# Side-chain preferences at a nanobody–GGDEF interface

The target was a GGDEF domain-containing protein from Vibrio rotiferianus.

Target sequence: MRNQASSMITGIDDFKAINDTYGHSAGDAILKEFAIRVKGHTRNTDIFSRFGGEEFILLIPNTFLATANKKAQKILQSISMEPFVIDGKVINVTSSIGVAEGNFNDNFNLDALISNADKALYSAKMNGKNRVEVYKL

Starting nanobody, numbered sequentially along the chain: QVQLVESGGGLVQAGGSLRLSCAASGSKFTILEMGWYRQAPGKQRELVATINMLGSTNYADSVKGRFTISRDNAKNTVYLQMNSLKPEDTAVYYCRHDVIVGLELYEYWGQGTQVTVSS

This is the structural model for those sequences.
């Protein structure tokens, strides 16, 4: 139990299209607001970091998969249910989230925890976006 | 404690190439993201390129198509291949890593390496 941790990787759906439609300045503002909303669902013991151009990673110590999945669902809703207001324009944004659980034992493997969350994120995007997928096994 | 060691800077003529390296060393750590930033005299430090632990890359618009970031996971080393260099690329280049040690996130910076592109 004490070695349990969960990870999630989240990204903005269709970010290229957002940049193409509203410009890169608006895209940068959306990234900033997206990060603020995700960070609003984190605790001081969580690790939150940018993980690529439009993706972010959240590592959640001492957290079972079910709890991490609930947090991911709240993040998903926070992005989709409240529009982004950039320079007076209302922009609707959705996200895709991959979640995984790992066990931190003598052979600690953070790489696998992160890689499994990424596989789940890929599944979320393939299964329609604007959703949470959980890595099984 | 993680330490970053940069190398590969120097003087080059416009149109030339340089390759920067940055090796991370220390006890038990995981690198989430590695990257290069640069600072020209009188300007703010700006992003050049990043690569995360899964190989996903991000580039500043000003270097796309000319610079390539890559990593060697076995050596915890990031490379920046800089081709078609322009005088505007003249700057001190800094290596930066986001690293997890003991389930805490740390930001490490190298000392910087000078790149000078003459016309």
């Amino acid at each position: 139990m004490r070695n349990q941790a969960s990870s999630m990787i989240t990204g903005i759906d269709d970010f290229k299209a957002i940049n193409d439609t509203y410009g890169h300045s608006a895209g940068d503002a959306i990234l900033k607001e997206f990060a603020i909303r995700v960070k609003g669902h984190t605790r001081n013991t969580d690790i939150f970091s940018r993980f690529g151009g439009e993706e972010f990673i959240l590592l959640i110590p001492n957290t079972f998969l079910a709890t991490a999945n609930k947090k991911a669902q709240k993040i998903l809703q926070s992005i989709s249910m409240e529009p982004f207001v950039i320079d007076g324009k209302v922009i609707n944004v959705t996200s895709s989230i991959g979640v995984a659980e790992g066990n931190f034992n003598d052979n600690f493997n953070l790489d696998a925890l992160i890689s499994n969350a990424d596989k789940a994120l890929y599944s979320a995007k393939m299964n329609g976006k604007n959703r949470v997928e959980v890595y099984k096994l | 404690q993680v330490q970053l060691v940069e190398s590969g800077g120097g003087l080059v003529q416009a149109g030339g190439s340089l390759r920067l390296s940055c090796a991370a060393s220390g006890s038990k750590f995981t690198i989430l993201e590695m990257g290069w930033y640069r600072q020209a005299p009188g300007k703010q430090r700006e992003l050049v390129a990043t690569i995360n632990m899964l190989g996903s890359t991000n580039y500043a618009d000003s270097v796309k198509g000319r610079f390539t970031i890559s990593r060697d996971n076995a050596k915890n080393t990031v490379y920046l291949q800089m081709n078609s260099l322009k005088p505007e690329d003249t700057a001190v280049y800094y290596c930066r890593h986001d690293v997890i040690v003991g389930l805490e996130l740390y930001e490490y910076w190298g000392q910087g390496t000078q790149v000078t592109v003459s016309s």

Every structure and binding outcome below was a prediction from a modelled interface rather than a measurement.

## The loops facing target I47 and F51

Trial 1 changed L to I at position 105 in CDR3, where leucine lay against target I47. The mutant's predicted binding was diminished. Isoleucine still reached I47, so the contacts did not explain the loss.

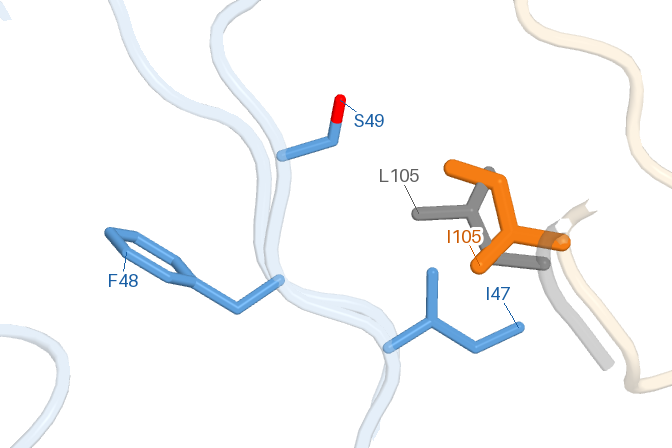
L to I at position 105 near target I47, F48 and S49, with the old side chain gray, the new one orange and target residues blue. Only one of the repeated predictions is pictured each time, with dashes for its possible hydrogen bonds; the text goes by what most predictions agree on, which may be fewer bonds.

Trial 2 combined T to W at position 30 in CDR1 with N to E at position 52 in CDR2. The threonine had touched target L110, while the asparagine had rested on target F51 and hydrogen-bonded to its backbone. Compared with the running best, this binder showed a large loss of predicted affinity. It could not be placed reliably, and neither mutation could be blamed alone.

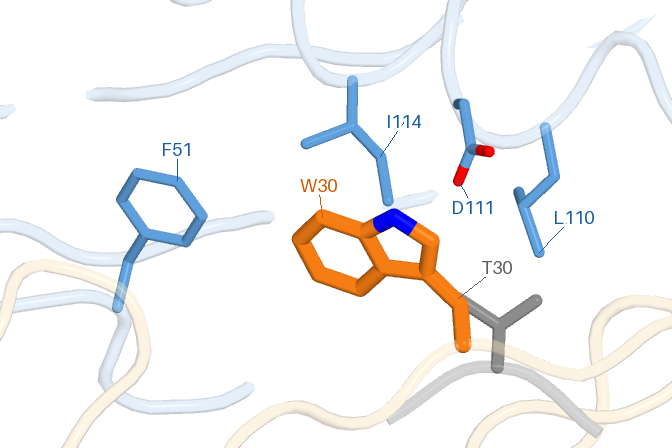
T to W at position 30, with target F51, L110, D111 and I114.

Trial 3 altered only that hydrogen-bonding residue, with N to D at position 52. Relative to the running best, computed affinity was sharply lowered. No dependable binding geometry emerged. Aspartate resembles asparagine in shape but is charged and lacks its amide donor, so the bond to the target backbone probably mattered.

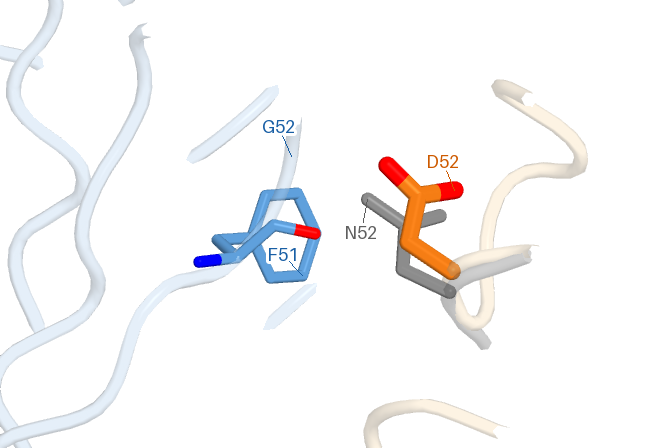
N to D at position 52, with target F51 and G52.

Trial 4 paired L to F at position 54 in CDR2 with L to N at position 105. The first leucine had contacted target F51 and D118, the second target I47. The variant was predicted to bind far less strongly than the running best. Its placement was uncertain; crowding by the ring or lost hydrophobic contact in CDR3 could have contributed.

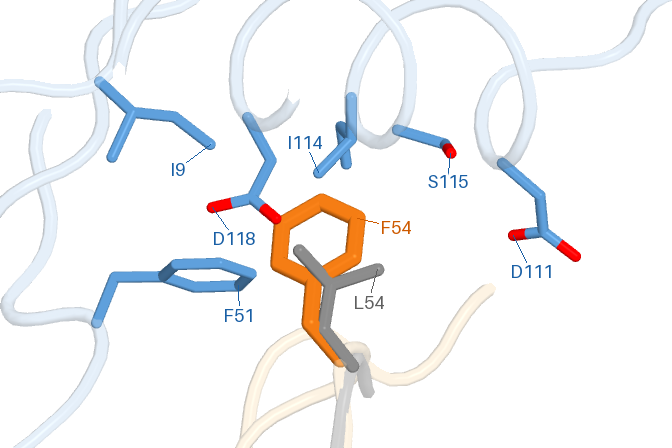
L to F at position 54, laid onto the earlier design's pose, near target F51, I114, S115 and D118.

Trial 5 introduced K to T at position 28, a CDR1 site without a steady contact, and L to F at position 105, beside target I47. Were the binder to take on both, the expected result would be a large loss of binding. The model gave no trustworthy arrangement. The ring may have been too bulky, but it was not tested alone.

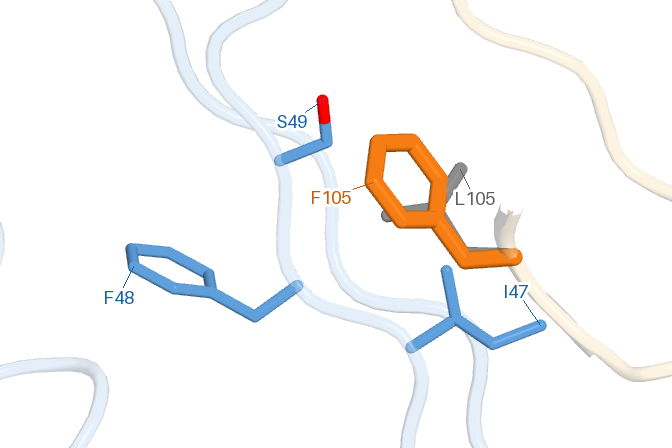
L to F at position 105, with target I47, F48 and S49.

Trial 6 made L to I at position 54, where leucine met target F51 and D118. The predicted binding outlook was strongly negative. The new contacts could not be established. Because these residues are isomers, shape seemed to matter beyond hydrophobicity.

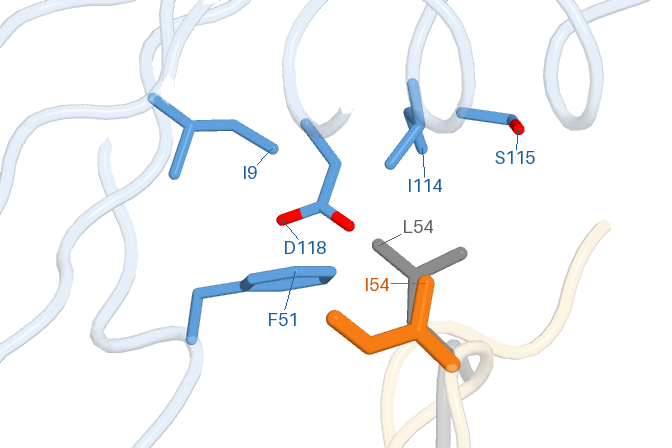
L to I at position 54, near target F51, I114, S115 and D118.

Trial 7 shortened the same neighbour of target F51 and D118, with L to V at position 54. Modelled binding was diminished, though less severely than with isoleucine. The pose was again uncertain. Both replacements branch next to the backbone, which this site may have accommodated poorly.

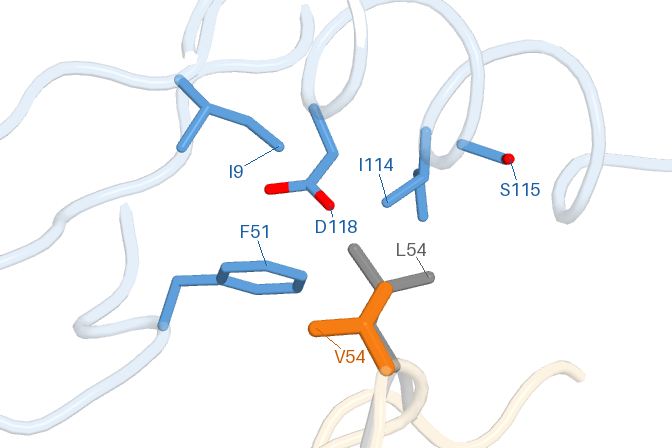
L to V at position 54, near target F51, I114, S115 and D118.

Trial 8 changed M to Y at position 53 in CDR2, where methionine touched target F51, D111 and I114. Compared with the running best, the binder showed essentially no change in predicted affinity. Tyrosine kept those contacts and hydrogen-bonded to D111, while binder L54 gained contact with I114. The cost of taking polar groups out of water may have offset the new bond.

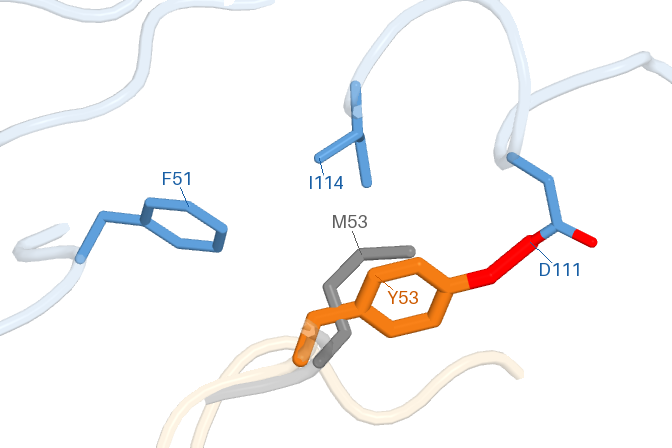
M to Y at position 53, with target F51, D111 and I114.

Trial 9 combined M to L at position 53, on that same patch, with N to E at position 58, a CDR2 site touching target G53. Computed affinity was neither appreciably raised nor lowered, and the starting design remained the running best. Leucine retained methionine's partners, and glutamate kept G53 while adding a salt bridge with target R50. Such bridges often contribute little when exposed to water, as this one may have been.

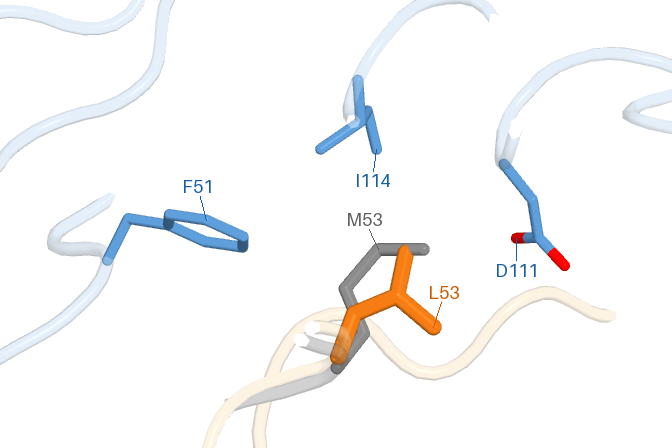
M to L at position 53, with target F51, D111 and I114.

## CDR3 and the surface around target L110

Trial 10 changed I to T at position 100, where isoleucine spanned target I47 and L110. The variant was predicted to bind less strongly than the running best. Threonine instead touched target F48 and formed a backbone-to-backbone hydrogen bond with it, while binder L54 gained target I114. These additions apparently could not replace the lost hydrophobic contacts.

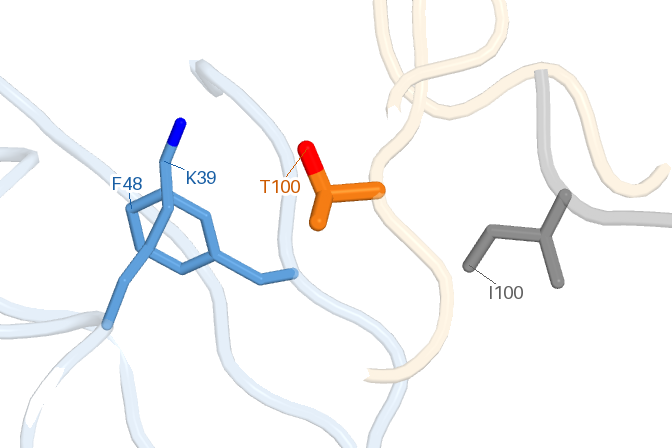
I to T at position 100, with the old binder laid onto the new pose, beside target K39 and F48.

Trial 11 joined L to K at position 54, next to target F51 and D118, with L to Y at position 103, where CDR3 touched target F104. Were the binder to adopt both, a loss of binding would be expected. No reliable complex was obtained, and the two effects could not be separated.

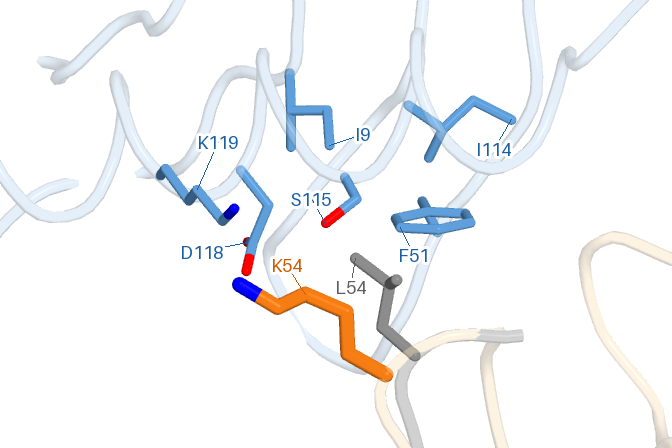
L to K at position 54, laid onto the earlier design's pose, near target F51, I114, D118 and K119.

Trial 12 changed only the residue touching target F104, with L to W at position 103. The predicted binding outlook was positive, and this variant became the running best. In place of F104, tryptophan reached target A5, I47, L59, P61, F108 and L110. Its broad ring probably covered a hydrophobic surface that leucine could not span.

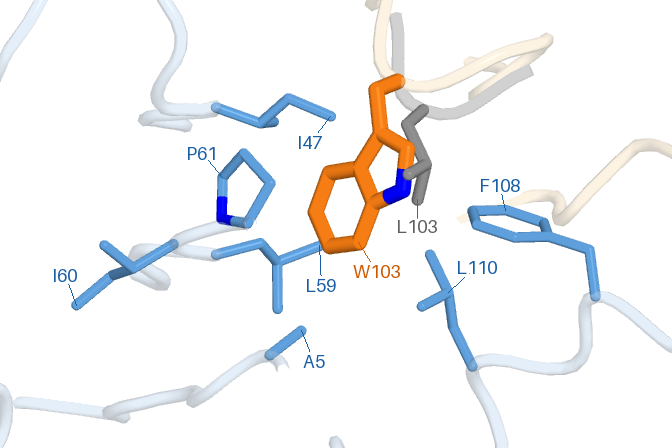
L to W at position 103, with target A5, I47, L59, I60, P61, F108 and L110.

## Target F51 and its charged neighbours

Trial 13 made L to F at position 32 in CDR1, where leucine only grazed target S49, F51, I57 and I114. The mutant's predicted binding was greatly diminished. Phenylalanine pressed more closely on S49, F51 and I57, so the contacts alone did not explain the result, although the ring may have crowded the interface.

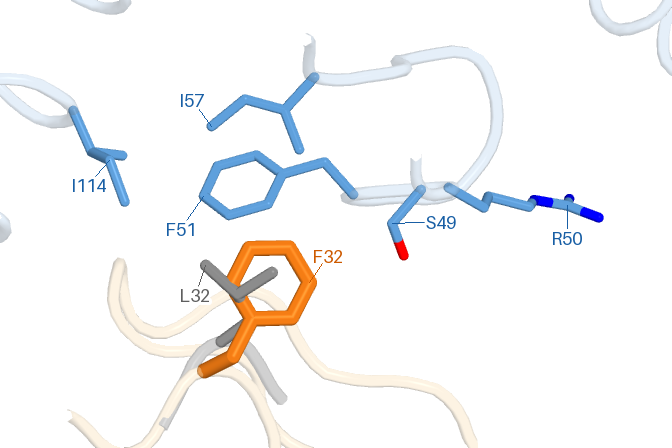
L to F at position 32, with target S49, R50, F51, I57 and I114.

Trial 14 tested L to K at position 54 by itself, replacing the leucine against target F51 and D118. Compared with the running best, the binder showed a loss of computed affinity. Lysine kept F51 and formed salt bridges with target E55 and D118, but binder M53 lost target D111. Charge pairing apparently did not compensate for leucine's fit, consistent with the earlier replacements here.

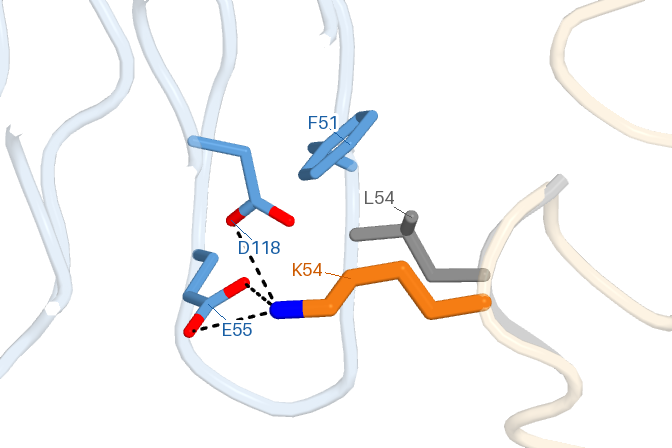
L to K at position 54, with the old binder laid onto the new pose, beside target F51, E55 and D118.

Trial 15 combined E to V at position 33 in CDR1 with E to Q at position 104 in CDR3. Binder E33 had initially hydrogen-bonded to the backbone of target G52 but had no steady contact in the running best; binder E104 brushed target I47. Predicted affinity was raised, and both mutations joined W103 in the running best. Valine settled against target F51, as did binder L32, and binder N58 regained target G53, while glutamine still only skimmed I47. Better hydrophobic packing or reduced negative charge could have helped, but neither mutation was isolated.

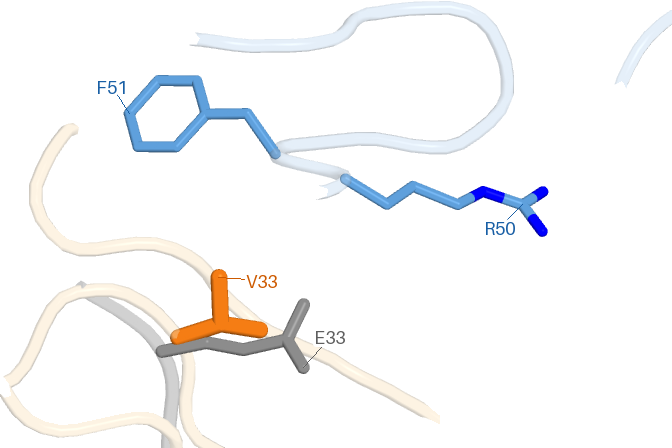
E to V at position 33, with target R50 and F51.

Trial 16 introduced S to R at position 56 and T to I at position 57, CDR2 sites with no persistent target contact. The variant was predicted to bind about as strongly as the running best, which was retained. Arginine lay against target E55 and formed salt bridges with it and D118, isoleucine stayed unengaged, and binder W103 lost a contact with target I60. Once more, added charge pairs seemed to offer little.

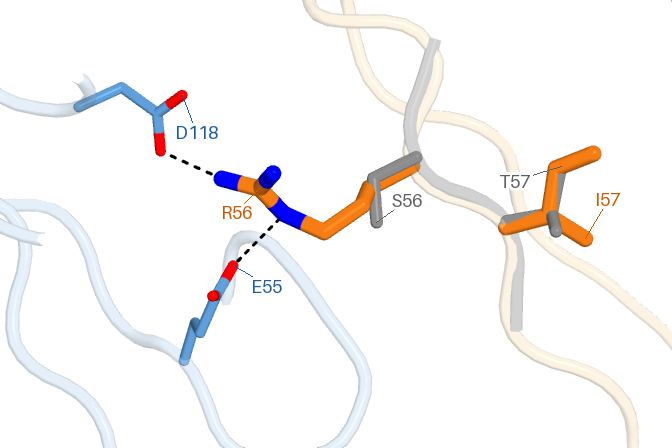
S to R at position 56 and T to I at position 57, with target E55 and D118.

Trial 17 paired M to L at position 53 with D to L at position 98 in CDR3. Methionine had contacted target F51, D111 and I114, and aspartate had grazed target S49. Were the binder to take on both, essentially no change in binding would be expected, and neither was kept. Binder L53 retained only D111, L98 still grazed S49, and N58 lost target G53. The contacts did not explain why these losses were tolerated.

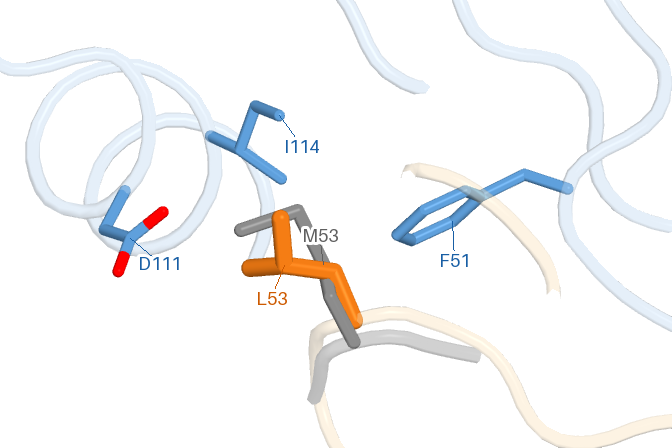
M to L at position 53, with target F51, D111 and I114.

## The interface as a whole

The overall best came from trial 15 and carried E to V at position 33, L to W at position 103 and E to Q at position 104. Its interface was modelled with confidence, and its predicted binding was far better than that of the starting design.

Final sequence: QVQLVESGGGLVQAGGSLRLSCAASGSKFTILVMGWYRQAPGKQRELVATINMLGSTNYADSVKGRFTISRDNAKNTVYLQMNSLKPEDTAVYYCRHDVIVGWQLYEYWGQGTQVTVSS

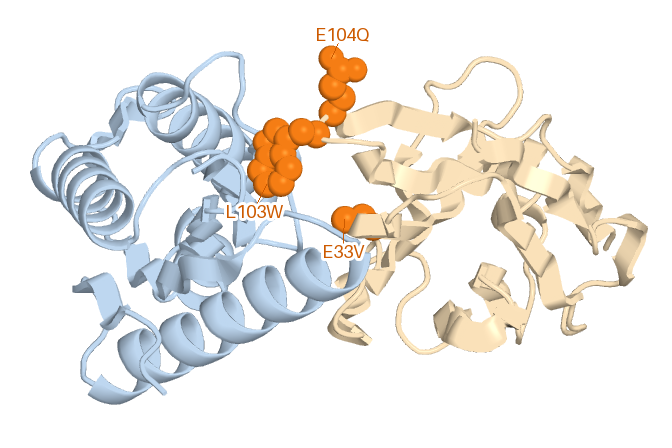
The final complex, with the target pale blue, the binder pale orange and side chains differing from the start as orange spheres.

The predictions favored well-fitted hydrophobic contact on two target patches. Around target I47 and L110, they favored a large aromatic residue, tryptophan, at binder position 103, supported by isoleucine at 100 and leucine at 105. Around target F51, they favored a hydrogen-bonding asparagine at binder position 52 and leucines at 32 and 54. Valine at 33 and glutamine at 104 were favored as a pair, while position 53 tolerated tyrosine and, in paired mutations, leucine.

The changes to avoid were an acidic residue at binder position 52, branching next to the backbone at 54 or 105, a bulky ring at 32 and a small polar residue at 100. No variant that added salt bridges improved predicted binding, which suggested that this target rewarded nonpolar fit more than complementary charge.